The target was proteasome assembly chaperone 3 from Nitrososphaerota, or possibly one domain of it. Its site combined an exposed strand with a hydrophobic helical surface bordered by acidic residues.

Target sequence: MTDKLVDEILSLNDELFHLSILKYTNGYLVSVSEGKEPTLGSISLSLKQSNLVNTTIITPSLFSPMVPQLVSELASESSNGIGISSVYLTKDLKPDTVISIIETIKSHLKKL

Starting 63-residue minibinder: SELARRRRERRIEFAREYAVYRLRLDGDEDPAAAASGVTVTIVADNQYAATLGDRSFTLIFID

Structure prediction before any mutation:
Amino acid sequence: MTDKLVDEILSLNDELFHLSILKYTNGYLVSVSEGKEPTLGSISLSLKQSNLVNTTIITPSLFSPMVPQLVSELASESSNGIGISSVYLTKDLKPDTVISIIETIKSHLKKL
Amino acid sequence: SELARRRRERRIEFAREYAVYRLRLDGDEDPAAAASGVTVTIVADNQYAATLGDRSFTLIFID
């Protein structure tokens, strides 16, 4: 098992999320899915060059693209490179749940 | 068109909500009040720039 991979189930506010993080030499690919199974959802791409961050949301979602954007930007900033996110949700999340997801990802990215 | 106007309004609102999350993640004491200082510029139909202080983010939406 490599230290380039995160694959875990999060239990946040009585909800389950699957979290996957793959480390690349120039960035991270981060997947968040409601439930226990990895499922592709809304995709966002972020690029960091100095203090400028460009974020592109590739697949419109039925729900707010806030989580895919925040995840891809965190991944881009943490790697000083490319952040790609896939976020599968069946509903909009409460703000506290969003913060918990992002803080969990942030904690993992500090270790990788 | 009315659809285009609604879409622009939603994207501006999204940029401000994004700023609230970013400020909250940075530990700001009053992120909602600080987010009111976010300037949103429409660069193109699908491209928005959100600026707060010396921080700037470019958002590109794909329908």

The binder's first helix lay against the target's helices, while its third strand paired with the target's strand. All structures and binding effects described here were predicted computationally, and none was measured.

## Mutant 1

Substituting F to V at position 14 and Y to N at position 18, in the binder's first helix, greatly reduced predicted binding. The original rings had together covered target P65, M66, Q69, L70 and E73. Smaller side chains probably could not fill that space, though the mutant could not be placed reliably.

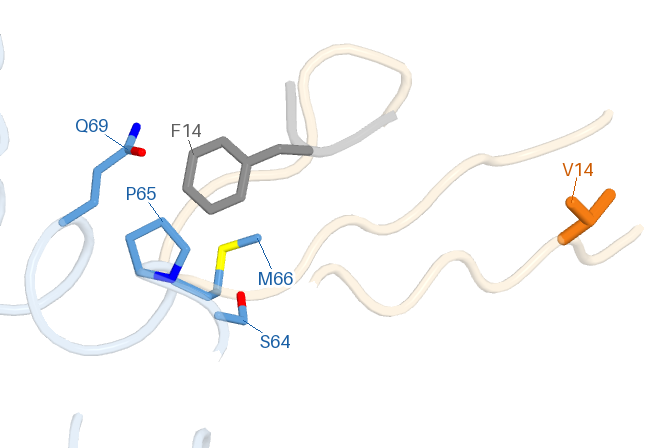
F to V at position 14, laid onto the earlier pose near target P65, M66 and Q69, with the old side chain gray, the new one orange and target residues blue. Throughout, dashed lines are the polar contacts of just the one model drawn; the text counts only contacts that most of the models share.

## Mutant 2

F to R at position 14 with Y to E at position 18 was predicted to be damaging. Both new residues hydrogen-bonded to target Q69, but neither reached target M66. Binder E18 also sat near target E73, replacing a hydrogen bond with probable charge repulsion.

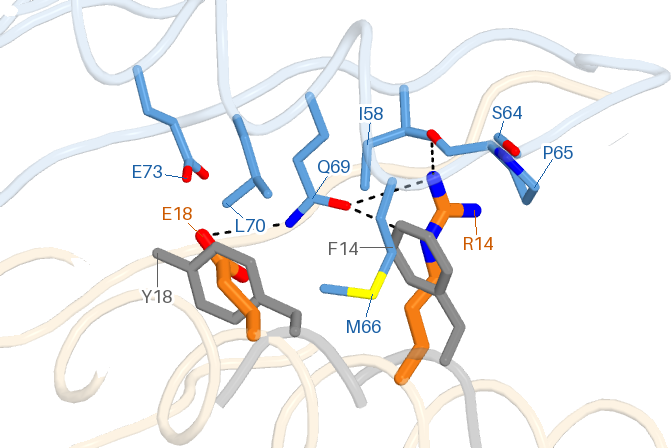
F to R at position 14 and Y to E at position 18, with target M66, Q69 and E73.

## Mutant 3

In the third strand, F to L at position 57 and I to A at position 62 reduced predicted binding. Binder F57 had only grazed the target, whereas I62 had rested against target T56 and I58. Alanine may have been too small there, but the mutant's placement was uncertain.

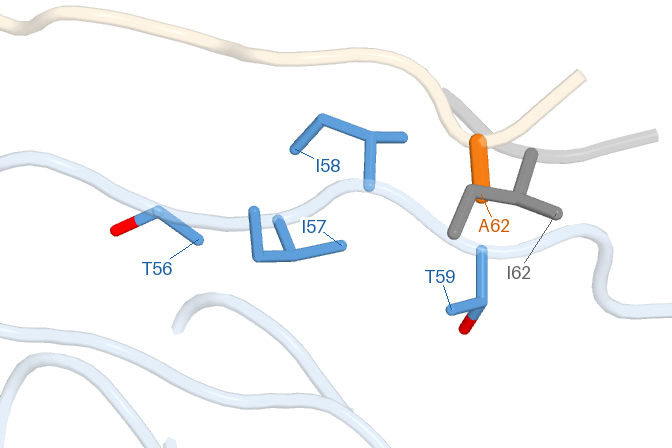
I to A at position 62, beside target T56, I57 and I58.

## Mutant 4

R to Y at position 24 and I to N at position 60 left predicted binding essentially unchanged. Helix position 24 traded a salt bridge with target D96 for a hydrogen bond to target E103. The binder shifted, and its N60 hydrogen-bonded to target T55 and Q69. Gains and losses apparently balanced, and neither substitution was kept.

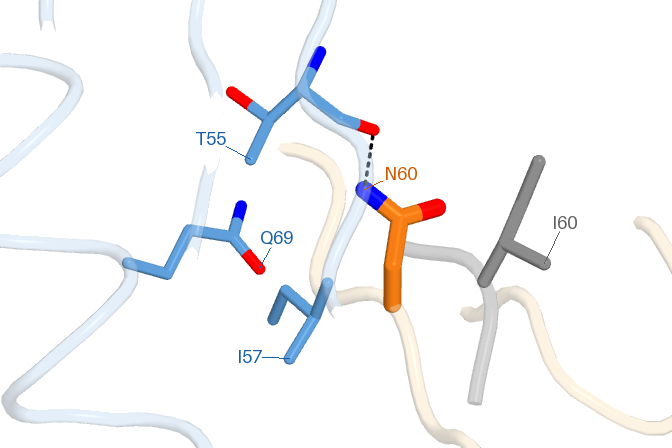
I to N at position 60 near target T55, I57 and Q69, with the old binder laid onto the new pose.

## Mutant 5

Predicted binding was improved by E to K at position 17 and R to F at position 55, and this mutant became the working design. Helix residue K17 touched target M66 as the glutamate had, while strand position 55 still made no stable contact. Lysine may have suited the acidic surroundings, but the contacts did not explain the gain.

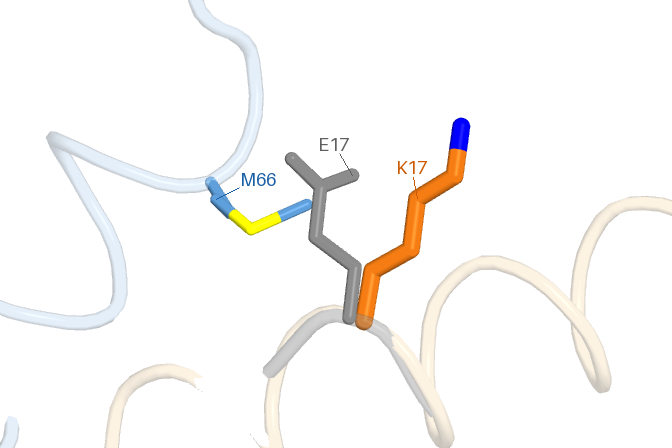
E to K at position 17, beside target M66.

## Mutant 6

L to F at position 59 with I to V at position 60 was predicted to be severely damaging. Binder L59 had touched target Q69, and binder I60 had paired with the target's backbone. Altered side-chain sizes may have disturbed the strand's fit, but no dependable model of the complex emerged.

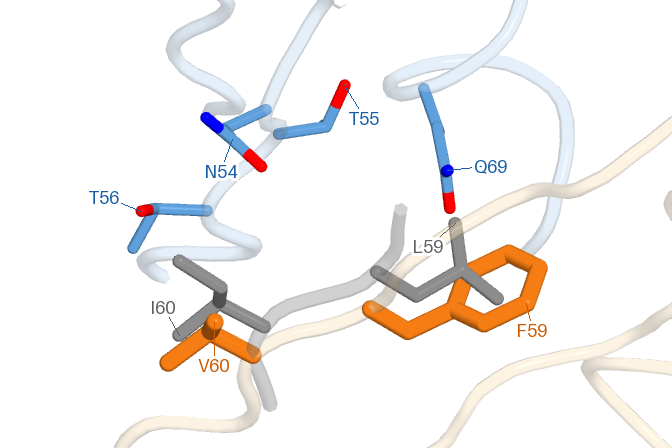
L to F at position 59 and I to V at position 60, near target T55, T56 and Q69.

## Mutant 7

Combining S to L at position 56 with F to H at position 57 sharply reduced predicted binding. These strand positions had made little contact with the target, and the mutant's position was unresolved, so the cause remained unclear.

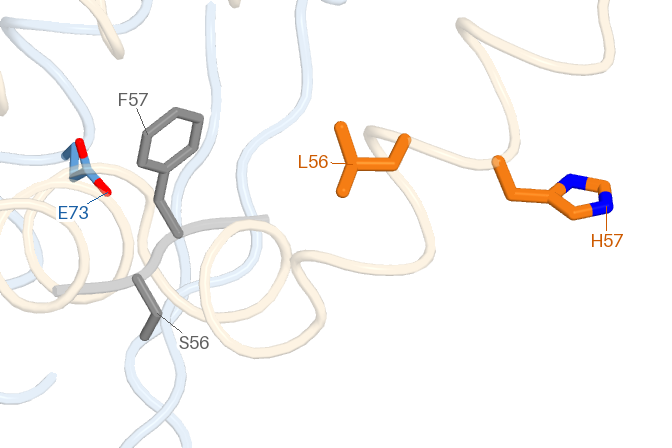
S to L at position 56 and F to H at position 57, laid onto the earlier pose near target E73.

## Mutant 8

A to V at position 50 with S to L at position 56 was predicted to be advantageous, and both entered the working design. Binder L56 formed backbone hydrogen bonds with target L52 and N54 and lay against target V53, while binder D54 and F55 gained contact with target L52. Binder V50, in the second strand, made no lasting target contact. Longer strand pairing plausibly helped, although the contrast with mutant 7 showed that the accompanying substitution mattered.

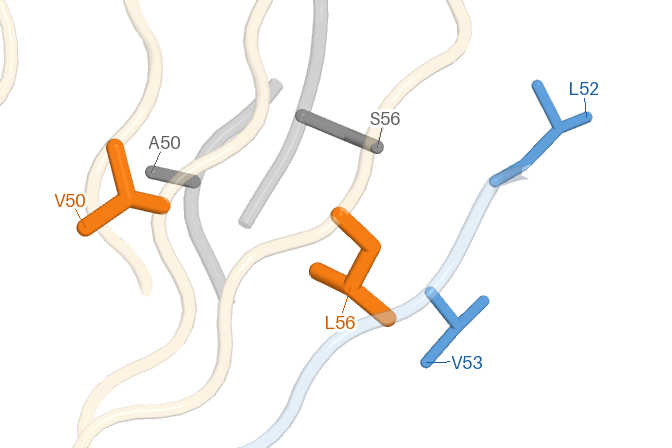
S to L at position 56 and A to V at position 50, with target L52 and V53.

## Mutant 9

Predicted binding was greatly reduced by Q to E at position 47 and L to S at position 56. Binder Q47, in the second strand, had no regular target partner. Losing the leucine against target V53 was a plausible cause, but the substitutions were not separated and the complex could not be modelled reliably.

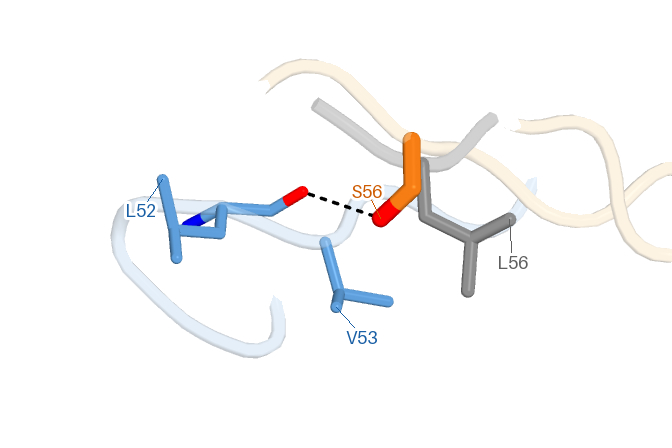
L to S at position 56, beside target L52 and V53.

## Mutant 10

F to Y at both positions 14 and 57 improved predicted binding, and the pair was carried forward. Binder Y14 preserved the ring's contacts with target I58, P65, M66 and Q69, adding hydrogen bonds to Q69 and the backbone of P65 and M66. Binder Y57 stayed against target N54 but left target E73. The added hydroxyl at position 14 was the likelier contributor, though it was not tested alone.

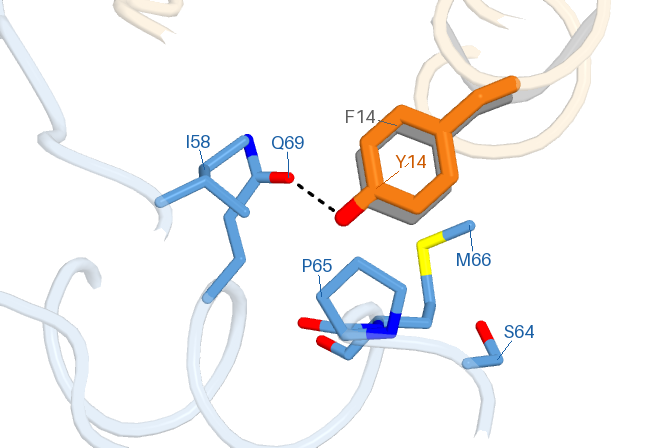
F to Y at position 14, among target I58, P65, M66 and Q69.

## Mutant 11

F to L at position 55 and L to A at position 59 were together predicted to be damaging. Binder L55 still met target L52, and position 59 remained peripheral. However, binder I60 lost its packing against target T55 and I57, and binder Y14 its hydrogen bond to target M66, suggesting that L59 had supported nearby contacts.

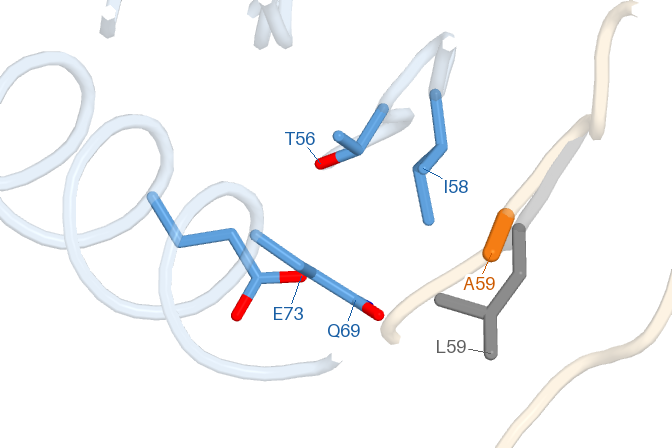
L to A at position 59, near target T56, I58 and Q69.

## Mutant 12

D to S at position 54 with L to N at position 59 reduced predicted binding. Loop position 54 lost contact with target L52. Binder N59 gained a hydrogen bond to target Q69, which apparently did not compensate as binder Y14 lost both its bonds to the target's backbone.

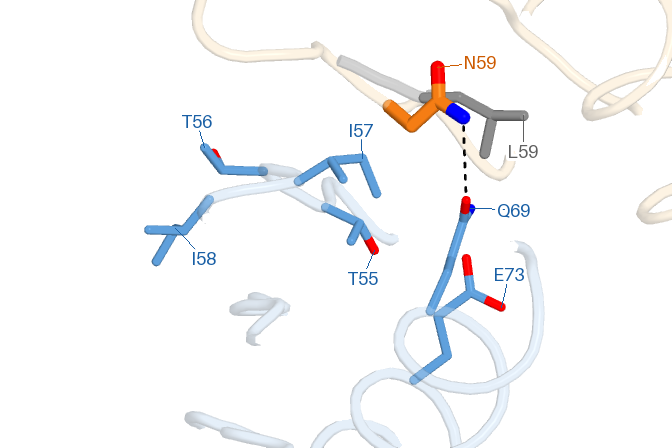
L to N at position 59, near target T56, I58 and Q69.

## Mutant 13

L to F at position 56 and I to M at position 60 strongly reduced predicted binding. Binder F56 retained the leucine's contacts, while M60 kept its backbone pairing but lost packing against target T55. Binder Y14, L25 and F55 each lost a contact too. Flexible methionine may have braced the strand less well than branched isoleucine.

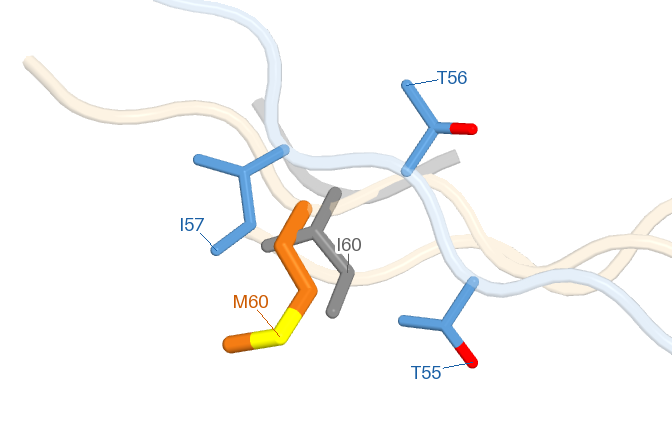
I to M at position 60, beside target T55, T56 and I57.

## Mutant 14

F to D at position 55 with L to F at position 56 was predicted to be tolerated, though it was not adopted. Binder D55 only skimmed target N51 and L52, while F56 again lay against target V53. This tolerance of F56 pointed to the methionine as the likelier problem in mutant 13.

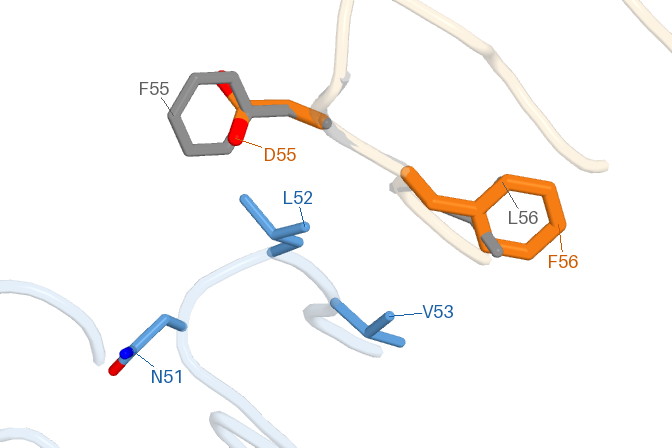
F to D at position 55 and L to F at position 56, with target N51, L52 and V53.

## Mutant 15

Predicted binding was reduced by L to S at position 56 and Y to W at position 57. Serine maintained the backbone hydrogen bonds but lost contact with target V53, and tryptophan only brushed target N54. Backbone pairing alone seemed unable to replace side-chain packing.

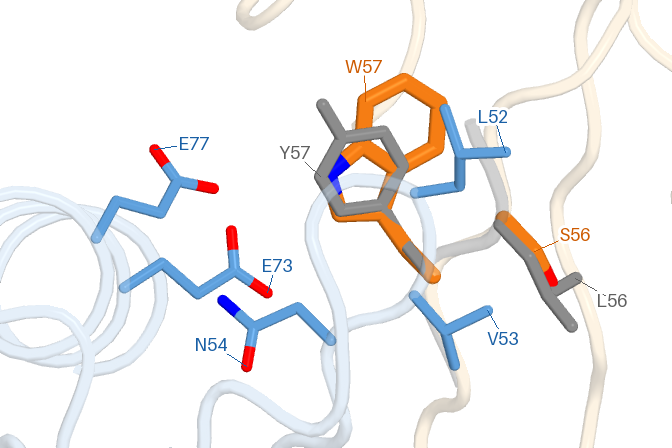
L to S at position 56 and Y to W at position 57, with target L52, V53 and N54.

## Mutant 16

Y to M at position 14 with Y to F at position 18 was predicted to be highly damaging. All the hydrogen bonds these tyrosines had made to the target disappeared, as did their contacts with target M66. Binder R22 also lost its salt bridge to target E73. Hydrophobicity alone appeared insufficient for this partly polar surface.

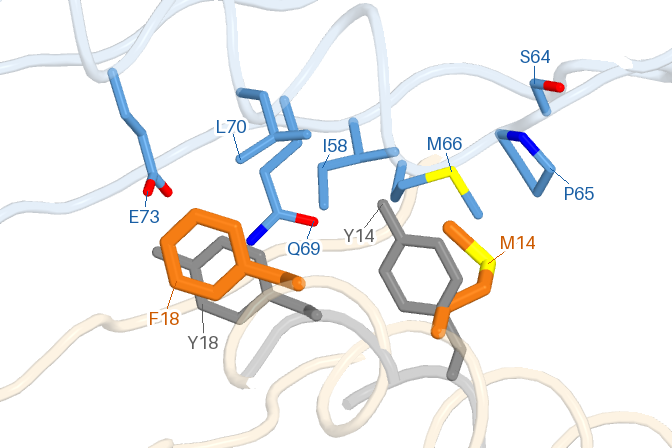
Y to M at position 14 and Y to F at position 18, with target M66, Q69 and E73.

## Mutant 17

Y to T at position 18 and L to V at position 59 greatly reduced predicted binding. The short threonine touched target M66 and L70 but no longer reached Q69 or E73, and binder R22 lost its salt bridge to target E77. These losses probably outweighed the closer contact of binder V59 with target I58.

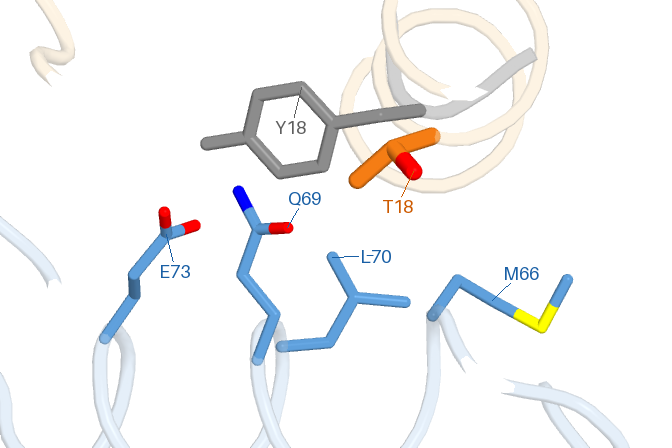
Y to T at position 18, near target M66, Q69, L70 and E73.

## Mutant 18

R to Q at position 22 with L to V at position 56 was predicted to be severely damaging. In the helix, neutral glutamine could not maintain the salt bridges to target E73 and E77. Binder V56 lost contact with target V53, and binder Y14 lost its bonds to the target's backbone. Any of these losses could have contributed.

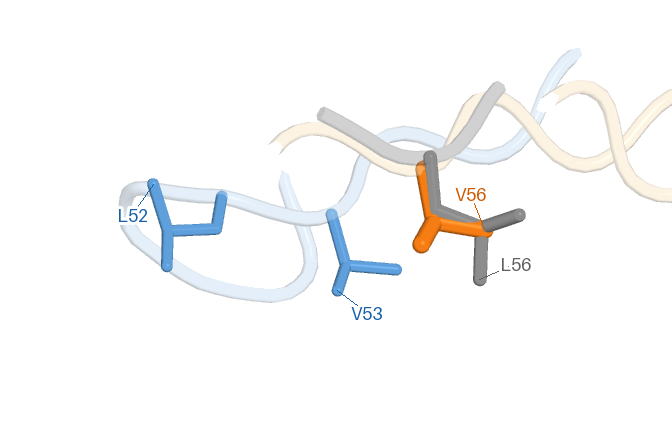
L to V at position 56, beside target L52 and V53.

## Final design and target preferences

Mutant 10 was the best design overall, with a confidently modelled interface and greatly improved predicted binding over the start.

Final sequence: SELARRRRERRIEYARKYAVYRLRLDGDEDPAAAASGVTVTIVADNQYAVTLGDFLYTLIFID

It carried F to Y at positions 14 and 57, E to K at position 17, A to V at position 50, R to F at position 55 and S to L at position 56. Its strand pairing had also moved by one residue, with binder I60 bonding to target T56 and I58 instead of T55 and I57.

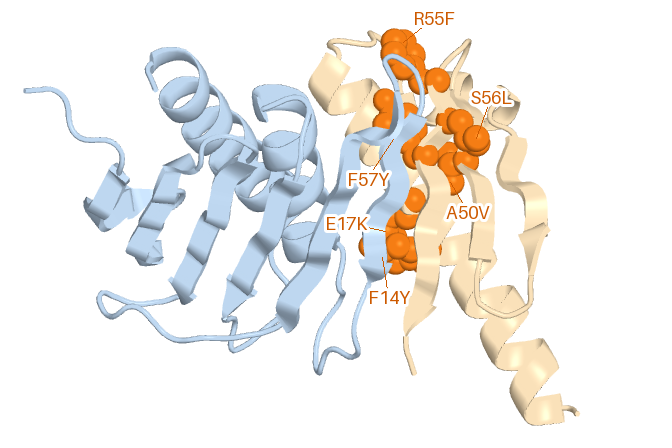
The final complex, with the target pale blue, the binder pale orange and side chains that differ from the start as orange spheres.

Because substitutions came in pairs, individual preferences remained inferences. On the binder's helix, the predictions favored tyrosines at positions 14 and 18, combining ring packing around target M66 with hydrogen bonds, and arginine at position 22 opposite target E73 and E77. Binder Y21 and L25 covered the hydrophobic patch around target I99 but were never varied.

On the binder's strand, the predictions favored extended backbone pairing, with leucine or phenylalanine at position 56 against target V53, tyrosine or phenylalanine at 57, leucine at 59, and isoleucine at 60 and 62. Position 55 was more permissive, and asparagine at 60 was tolerated once in a shifted pose. The predictions disfavored mutants that removed the helix's rings at 14 and 18, placed an acid beside target E73, neutralized position 22, or shortened the hydrophobic side chains at 56, 59 or 62.